Reshaping an antibody interface against OB0454

The binder covers a largely helical surface of OB0454, a UPF0178 protein from Oceanobacillus iheyensis. That surface offers glutamates and amide side chains, a hydrophobic patch where a strand meets a helix, and lysines on nearby loops.

The target sequence is: MKVYVDADACPVKDIIIKESGKQNIAVTLVTSLSHYSLHEHPSHVETIYVDTGADAADYRIMQLANKGDIIVTQDYGLASLALAKGCYVLHHKGFAYTNHNIDQLLQSRYLSAKERKSGKRTKGPKALTEEDRINFNQLFLQYITK

The starting antibody Fv is: VH: QVQLQESGPGLVKPSETLSLTCTVSGFSLEGNLWHWVRQAPGKGLEWLGVISSGGYRYYNTPFTSRLTISVDTSKNQFSLKLSSVTAADTAVYYCARMVANGLEHWGQGTLVTVSS VL: EIVLTQSPDFQSVTPKEKVTITCRASQSVEFILHWYQQKPDQSPKLLIKHATELQSGIPSRFSGSGSGTDFTLTINSLEAEDAATYYCQQTEDYPYTFGQGTKLEIK

Co-folded model of the target and the binder:
């Protein structure tokens, strides 16, 4: 079991690195060249840089990931592809994508877009709280200690 | 096995402070979110607030001036104080542990009656 | 504050039948919505997290669906032990809120 992270938009990388290290689980951070960093990571973590083009990280993650691996992403498109490959897919807000909820989530995005078109306001993304971080940490531990 | 147990006085006089303690066994308070929820007799559930062992807190809006939630890591306990109580604060009070957004573990609940 | 409205408030049903309880949110909670069962004189019990995630130890006759503002709890082939009050809860945004409850009785 390995962990792949869509790292450009992942606000919980520190939790993933810390907890995976305790379980000796390899982590691959996939990020764009626009976020290039000289920061060193622990030996269980590697970084793969991809071009800043659309979907480059998704393509690379899908090349690397195998059935039973863990994907951390907020991208529903990547989540759908990873689920079809038999991966576990986690969102930083402390929930797992499943074949049951992915279709309902896509329907929710459609309805929210329709409401915005009609002039009805929907709530935008909120900042990640300490509670959100604790909820994600608990979820991540459930998957890596199984 | 995680167990939560509420304790405190079952009767509180109006204008005084309601004080409850939740004792946790089977888990450390650290790395967890601890909630208080209440239920007036014959009514629905009402969320009161959350605390982490690190001191992160958030209270439901009507209670921000009267409610204090605190943690005592040495006793593996967290507590609730609700000041200036009235009959409207009569309820069963539950403590609960949140696991990945869901209130998975609940105490047995304790009835607190506010009466002269 | 996000208001959750359940329907119906009360339902009397025959054993073995399918039961549907709905929960409507005043604004989108994506799928950060949970279902609880509460039997008389007991604490609530978590049934479903995140709209569809059945919890360990909960019978497979329970299922959840929905996202955004419209959610459904379904009980296939109702059993006598399912007589209880059912609550939805959102934890998408503070303050966290519960629906008013749906009381389910068995004929």
């Amino acid at each position: 079991m390995k962990v792949y992270v869509d790292a450009d938009a992942c606000p919980v990388k520190d939790i993933i690195i810390k907890e995976s290290g305790k379980q000796n689980i390899a982590v691959t951070l996939v990020t764009s060249l626009s976020h290039y960093s000289l920061h060193e990571h622990p030996s269980h973590v590697e970084t793969i840089y991809v071009d800043t083009g659309a979907d480059a990280a998704d393509y690379r993650i899908m090349q690397l990931a195998n059935k039973g691996d863990i994907i951390v992403t907020q991208d529903y498109g990547l989540a759908s592809l990873a689920l079809a490959k038999g991966c576990y897919v986690l969102h930083h807000k402390g929930f797992a994508y499943t074949n049951h909820n992915i279709d309902q989530l896509l329907q929710s995005r459609y309805l929210s877009a329709k409401e915005r078109k009609s002039g009805k306001r929907t709530k935008g993304p909120k900042a990640l709280t300490e509670e959100d971080r604790i909820n994600f940490n608990q979820l991540f531990l459930q998957y890596i200690t199984k | 096995q995680v167990q939560l147990q509420e304790s405190g006085p079952g009767l509180v006089k109006p204008s005084e402070t309601l004080s409850l303690t939740c004792t946790v066994s089977g888990f450390s308070l650290e790395g967890n979110l601890w909630h208080w929820v209440r239920q007036a007799p014959g009514k629905g559930l009402e969320w009161l607030g959350v605390i982490s062992s690190g001191g992160y807190r958030y209270y439901n809006t009507p209670f921000t001036s009267r409610l204090t939630i605190s943690v005592d890591t040495s006793k593996n306990q967290f507590s609730l104080k609700l000041s200036s109580v009235t009959a409207a604060d009569t309820a069963v009070y539950y403590c609960a542990r949140m696991v990945a957004n869901g209130l998975e573990h609940w105490g047995q609940g304790t009835l607190v009656t506010v009466s002269s | 504050e996000i208001v959750l409205t359940q329907s119906p408030d009360f339902q009397s049903v025959t054993p073995k039948e399918k039961v549907t309880i709905t929960c409507r949110a005043s604004q989108s909670v994506e799928f950060i919505l949970h279902w609880y069962q509460q039997k008389p004189d007991q604490s609530p019990k978590l049934l479903i997290k995140h709209a569809t995630e059945l919890q360990s130890g909960i019978p497979s006759r329970f299922s959840g669906s929905g996202s955004g503002t419209d959610f459904t709890l379904t009980i296939n082939s109702l059993e006598a032990e399912d007589a209880a009050t059912y609550y939805c809860q959102q934890t998408e945004d503070y303050p966290y809120t519960f629906g008013q409850g749906t009381k389910l009785e068995i004929k």

H: and L: mark the binder's heavy and light chains, target residues carry no prefix, and numbering runs sequentially along each chain. Every structure and every verdict on binding here comes from computation rather than experiment. Each candidate is built from the best design so far, the baseline, and compared with it.

Up, down or flat: where does L:F31L send predicted binding? Up, and this becomes the baseline. In CDR-L1, the leucine rests against Phe95, Asn101 and Leu105, just as the phenylalanine did. A compact, branched side chain may fit this partly hydrophobic patch better than a ring, although contacts also shift elsewhere.

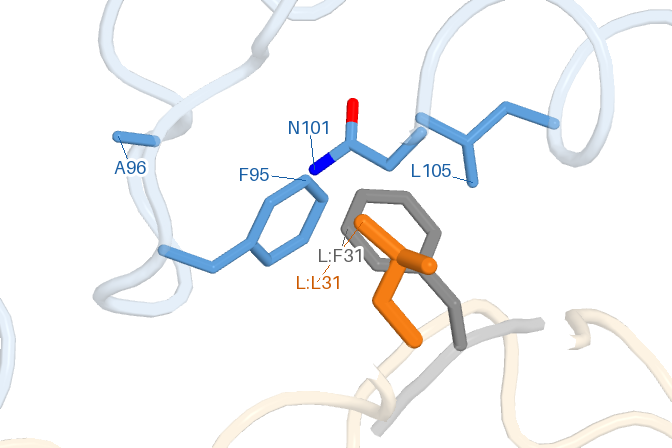
L:F31L is shown near Phe95, Asn101 and Leu105, with the old side chain gray, the new one orange and target residues blue. Here and below, any dashes link polar atoms that lie close in one sampled model; the description keeps to bonds found in a majority of the models.

Do L:L31F and L:T52A together weaken the modelled interaction? Yes, so the baseline stands. The returning ring touches Gln104 instead of Phe95, and alanine in CDR-L2 gives up the threonine's contact with His100. The result agrees with a preference for leucine, but either substitution could contribute.

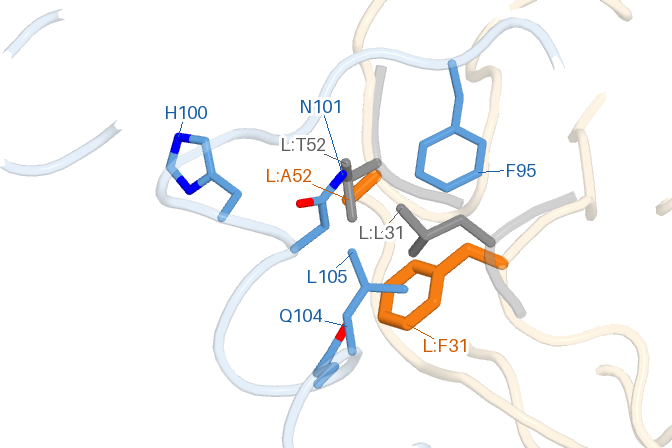
L:L31F and L:T52A appear with Phe95, His100, Asn101, Gln104 and Leu105.

Does L:D93E gain or lose predicted affinity? Neither, so the aspartate stays. Both acids reach from CDR-L3 to form salt bridges with Lys123 and Lys126. These flexible lysines can probably accommodate either length of side chain.

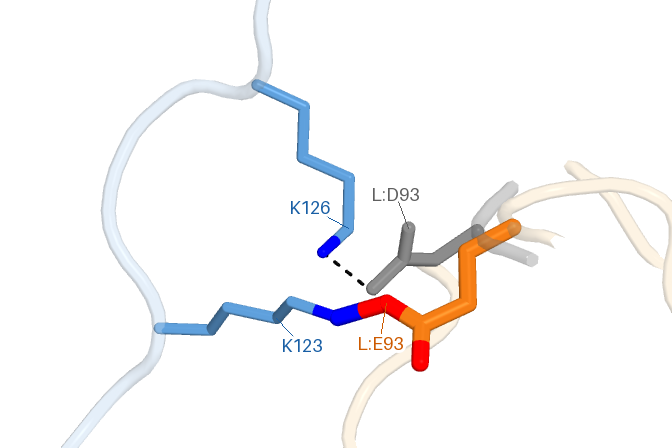
L:D93E is shown beside Lys123 and Lys126.

Is computed binding up, down or flat with H:G31N? Flat, and the glycine stays. This CDR-H1 residue only grazes Ile134 and Gln138. Asparagine adds a hydrogen bond to Gln138, but through its backbone, so the new side chain seems to offer little.

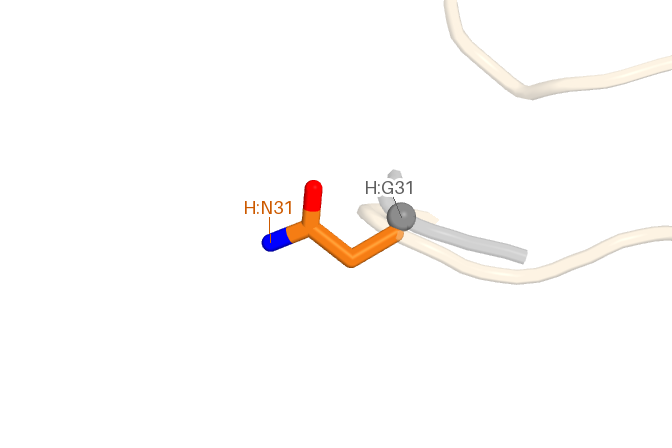
H:G31N is shown with no target residue near enough to draw.

Is L:L31M predicted to weaken the interaction? Yes, and leucine is retained. Methionine meets the same Phe95, Asn101 and Leu105, so its partners alone do not explain the loss. Perhaps a flexible, unbranched chain fills the patch less snugly; with phenylalanine also trailing leucine, shape appears to matter beyond hydrophobicity.

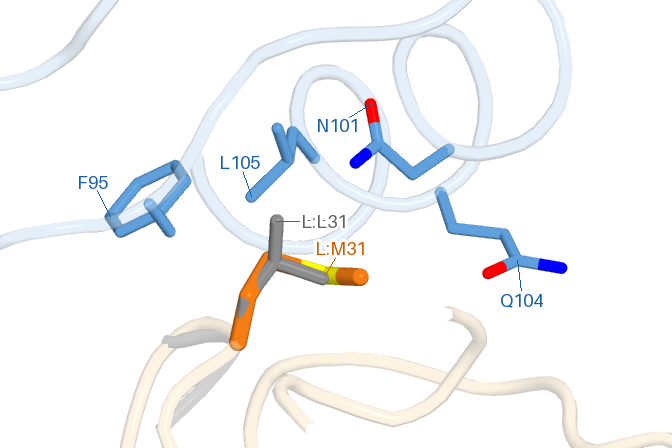
L:L31M appears among Phe95, Asn101, Gln104 and Leu105.

Should we expect L:Y96L to gain or lose affinity? Neither, by prediction, and the baseline stands. The CDR-L3 tyrosine lies against Glu131 and hydrogen-bonds to it, whereas leucine hardly reaches it. A hydrogen bond appearing between H:Ser52 and Glu130 may compensate.

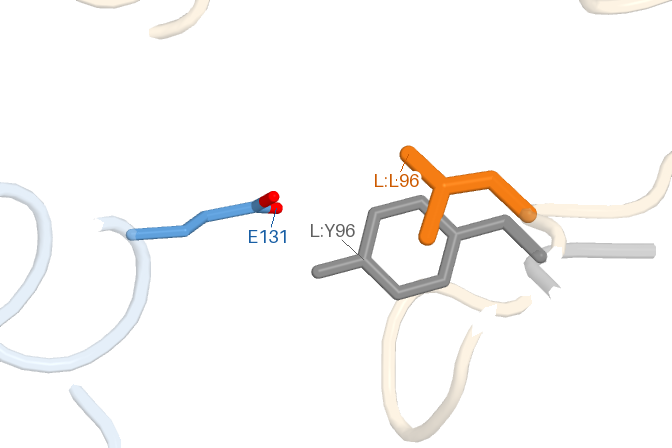
L:Y96L is shown with Glu131.

Up, down or flat: what does H:A100R do to modelled binding? Flat, so alanine stays in CDR-H3. Arginine keeps the backbone hydrogen bond to Gln138, touches Leu139 and bonds to Gln142. However, the backbone bond to Asn135 goes, as does the bond from H:Asn32 to Gln138, and these changes plausibly cancel.

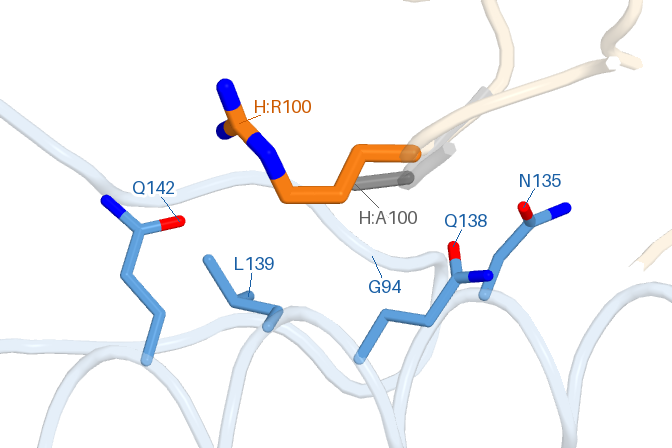
H:A100R appears with Asn135, Gln138, Leu139 and Gln142.

Does H:L33A weaken the predicted interaction? No, it tightens greatly, giving a new baseline. Leucine in CDR-H1 presses against Glu131 and Ile134, while alanine touches only Glu131. Around it, H:His35 now hydrogen-bonds to Glu131, H:Met98 meets Asn135, and H:Asn101 bonds to the Gly94 backbone, though some other contacts lapse. The likely lesson is that a bulky hydrophobic group was crowding a charged residue and keeping a polar partner away.

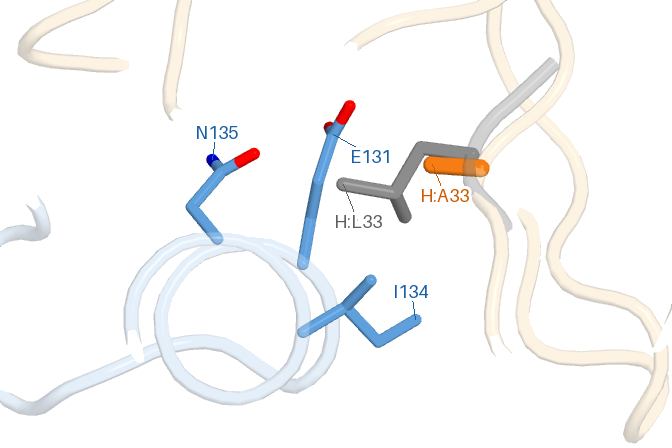
H:L33A is shown near Glu131, Ile134 and Asn135.

Does L:E92W gain or lose computed affinity? It loses, and is set aside. Tryptophan preserves this CDR-L3 position's backbone hydrogen bond to Lys93 and also leans on that lysine. But H:Asn101 and L:His50 lose their bonds to the Gly94 backbone, suggesting that the large ring unsettles its polar neighbours.

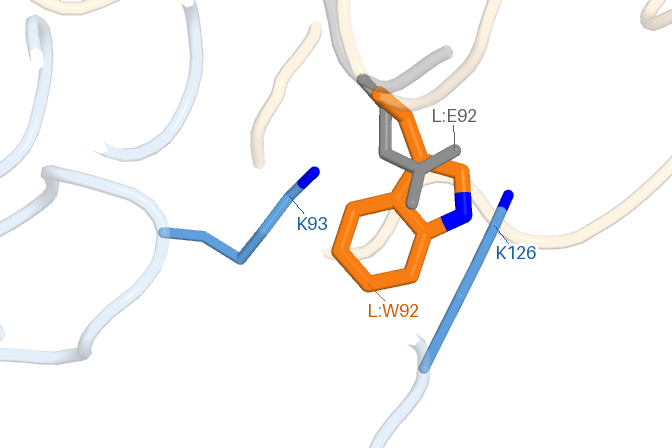
L:E92W appears beside Lys93 and Lys126.

With L:I32L and L:Y94K together, is predicted binding up, down or flat? Flat, and neither is kept. In CDR-L3, lysine replaces tyrosine's hydrogen bond to Glu131 with a salt bridge and bonds to Thr129. In CDR-L1, leucine holds Lys93 but loses Phe95. The attractive charge pairing brings no net benefit in this combination.

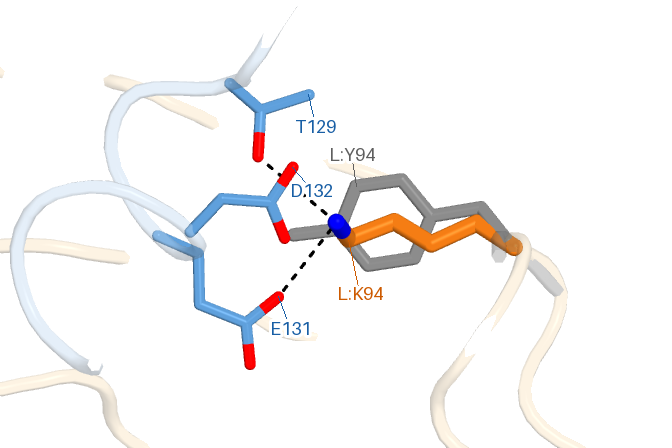
L:Y94K is shown with Thr129, Glu131 and Asp132.

Does H:M98Q weaken the modelled interaction? Yes, severely, so methionine stays. In the baseline, this CDR-H3 residue nestles against Glu131 and Asn135 while its backbone bonds to Gln138. Glutamine is similar in length but polar, and may be costly to bury there. The candidate cannot be placed reliably on the target, so its contacts are unknown.

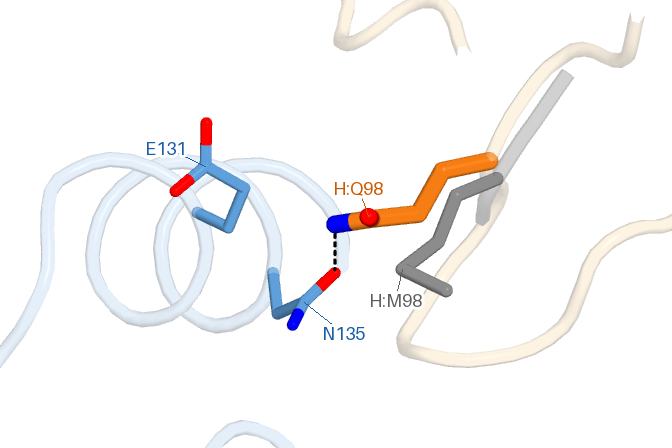
H:M98Q appears with Glu131 and Asn135.

Is H:G31V expected to gain or lose affinity? It loses in the prediction, and glycine remains. Valine reaches Ile134 and Asn137 and makes a backbone bond to Gln138, yet H:Asn32 loses its bond to Gln138 and H:Met98 leaves Asn135. Since asparagine was tolerated here, the trouble may be branching close to the backbone.

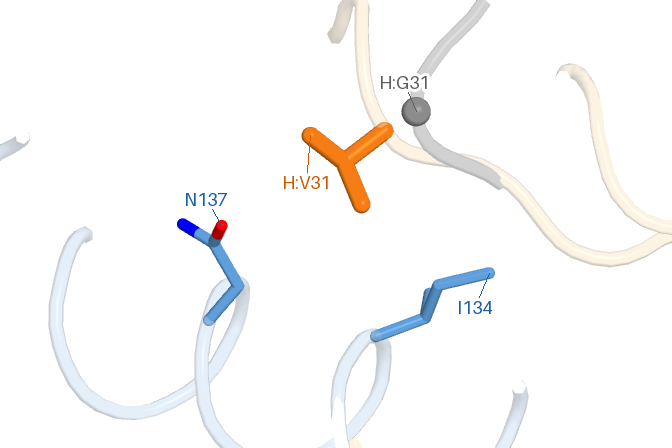
H:G31V is shown next to Ile134 and Asn137.

Up, down or flat: how does computed binding respond to L:A51V with L:Y94K? Flat, leaving the baseline unchanged. Neither alanine nor valine at the CDR-L2 position engages the target consistently. Lysine again forms a salt bridge with Glu131, apparently worth about as much as tyrosine's hydrogen bond there and its contact with Thr129.

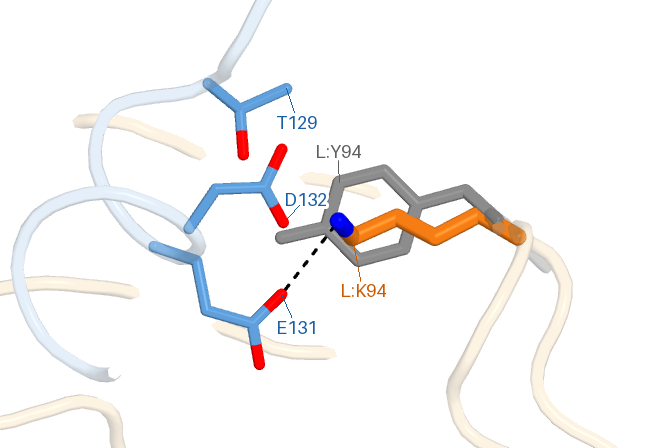
L:Y94K appears near Thr129, Glu131 and Asp132.

Do H:V99S and L:E92Y weaken the predicted interaction? Yes, by a wide margin, and both are dropped. The CDR-H3 valine only brushes Asn135, Gln138 and Gln142, and the glutamate bonds to Lys93 through its backbone. No dependable arrangement emerges for the new complex. Valine might support its loop, or tyrosine might intrude as tryptophan seemed to, but we cannot separate them.

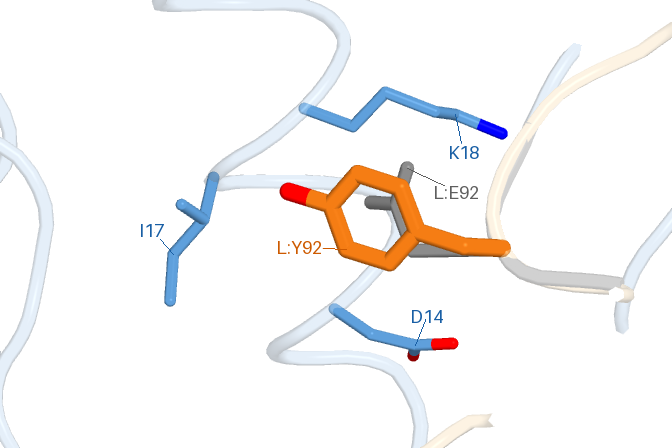
L:E92Y is shown with Asp14, Ile17 and Lys18, with the old binder overlaid on the new pose.

Does L:I32L alone gain or lose modelled affinity? Neither, and isoleucine stays. Leucine again keeps Lys93 and releases Phe95. New CDR-L3 contacts, including a salt bridge from L:Asp93 to Lys123, may make up the difference.

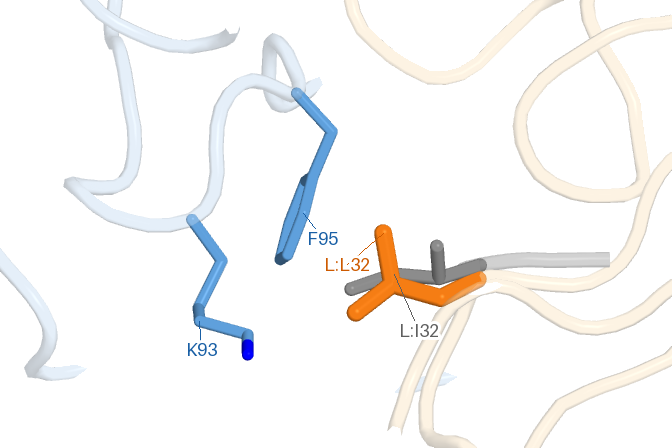
L:I32L appears beside Lys93 and Phe95.

Do H:A33S and H:S52T leave predicted binding up, down or flat? Up, and both enter the baseline. Serine stays small, keeps alanine's contact with Glu131 and adds a hydrogen bond to it. In CDR-H2, where the old serine merely skimmed Ile134, threonine bonds to Glu130 and fits against Glu130, Glu131 and Ile134. Short hydroxyl side chains seem to suit this acidic stretch of helix, though the credit belongs to the pair.

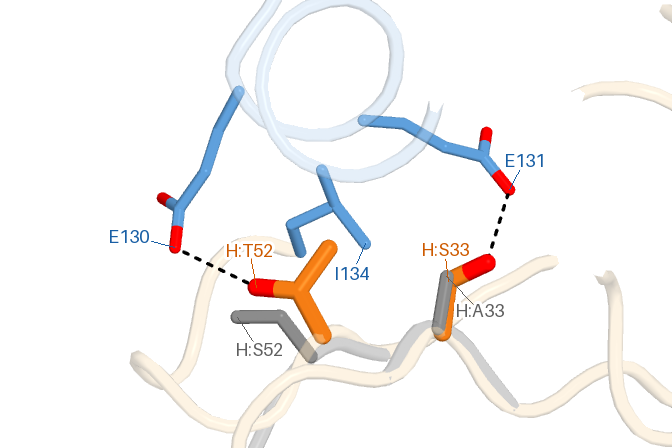
H:S52T and H:A33S are shown with Glu130, Glu131 and Ile134.

Do H:V99H and L:D93W weaken the computed interaction? Yes, so neither is carried forward. Histidine settles against Gln138, which valine only brushed. Tryptophan lies along Lys123 and Lys126 but cannot make the aspartate's salt bridges. Lost charge pairing is a plausible cause, although histidine may share responsibility.

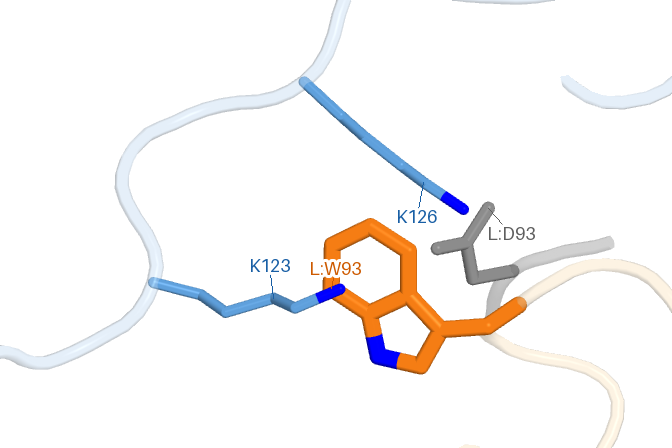
L:D93W appears with Lys123 and Lys126.

The best design overall therefore differs from the start by L:F31L, H:L33S and H:S52T. It is predicted to bind far better, and its interface is modelled with confidence.

Its sequence is: VH: QVQLQESGPGLVKPSETLSLTCTVSGFSLEGNSWHWVRQAPGKGLEWLGVITSGGYRYYNTPFTSRLTISVDTSKNQFSLKLSSVTAADTAVYYCARMVANGLEHWGQGTLVTVSS VL: EIVLTQSPDFQSVTPKEKVTITCRASQSVELILHWYQQKPDQSPKLLIKHATELQSGIPSRFSGSGSGTDFTLTINSLEAEDAATYYCQQTEDYPYTFGQGTKLEIK

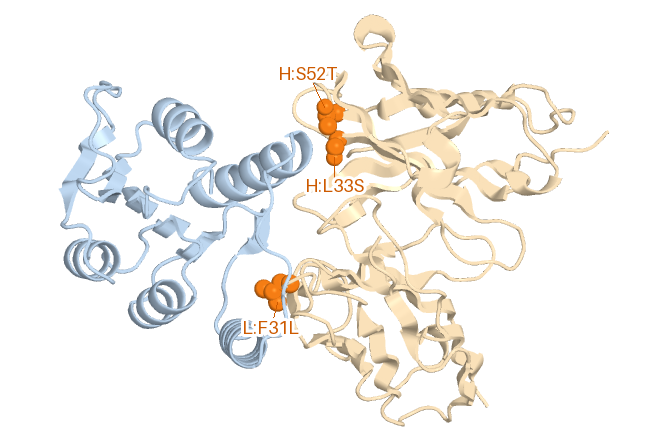
The whole final complex shows the target in pale blue and the binder in pale orange, with side chains that differ from the start as orange spheres.

What, then, does this target want? Around Glu130 and Glu131, the predictions favor small side chains and hydrogen-bond donors: H:Ser33 and H:Thr52, supported by H:His35. Further along the helix they favor nonpolar H:Met98, while the CDR-H3 backbone bonds to Gln138 and the amide of H:Asn101 sits among Asn135, Lys93 and Gly94. The Phe95 and Leu105 patch suits L:Leu31 over phenylalanine or methionine, and Lys123 and Lys126 pair with L:Asp93 or, about equally, a glutamate.

The predictions discourage leucine's bulk at H:33, valine at H:31, glutamine at H:98 and tryptophan at L:92. Paired substitutions that put aromatic rings in place of the CDR-L3 acids also fare poorly. Throughout, an added contact is worth judging together with the neighbouring contacts it displaces.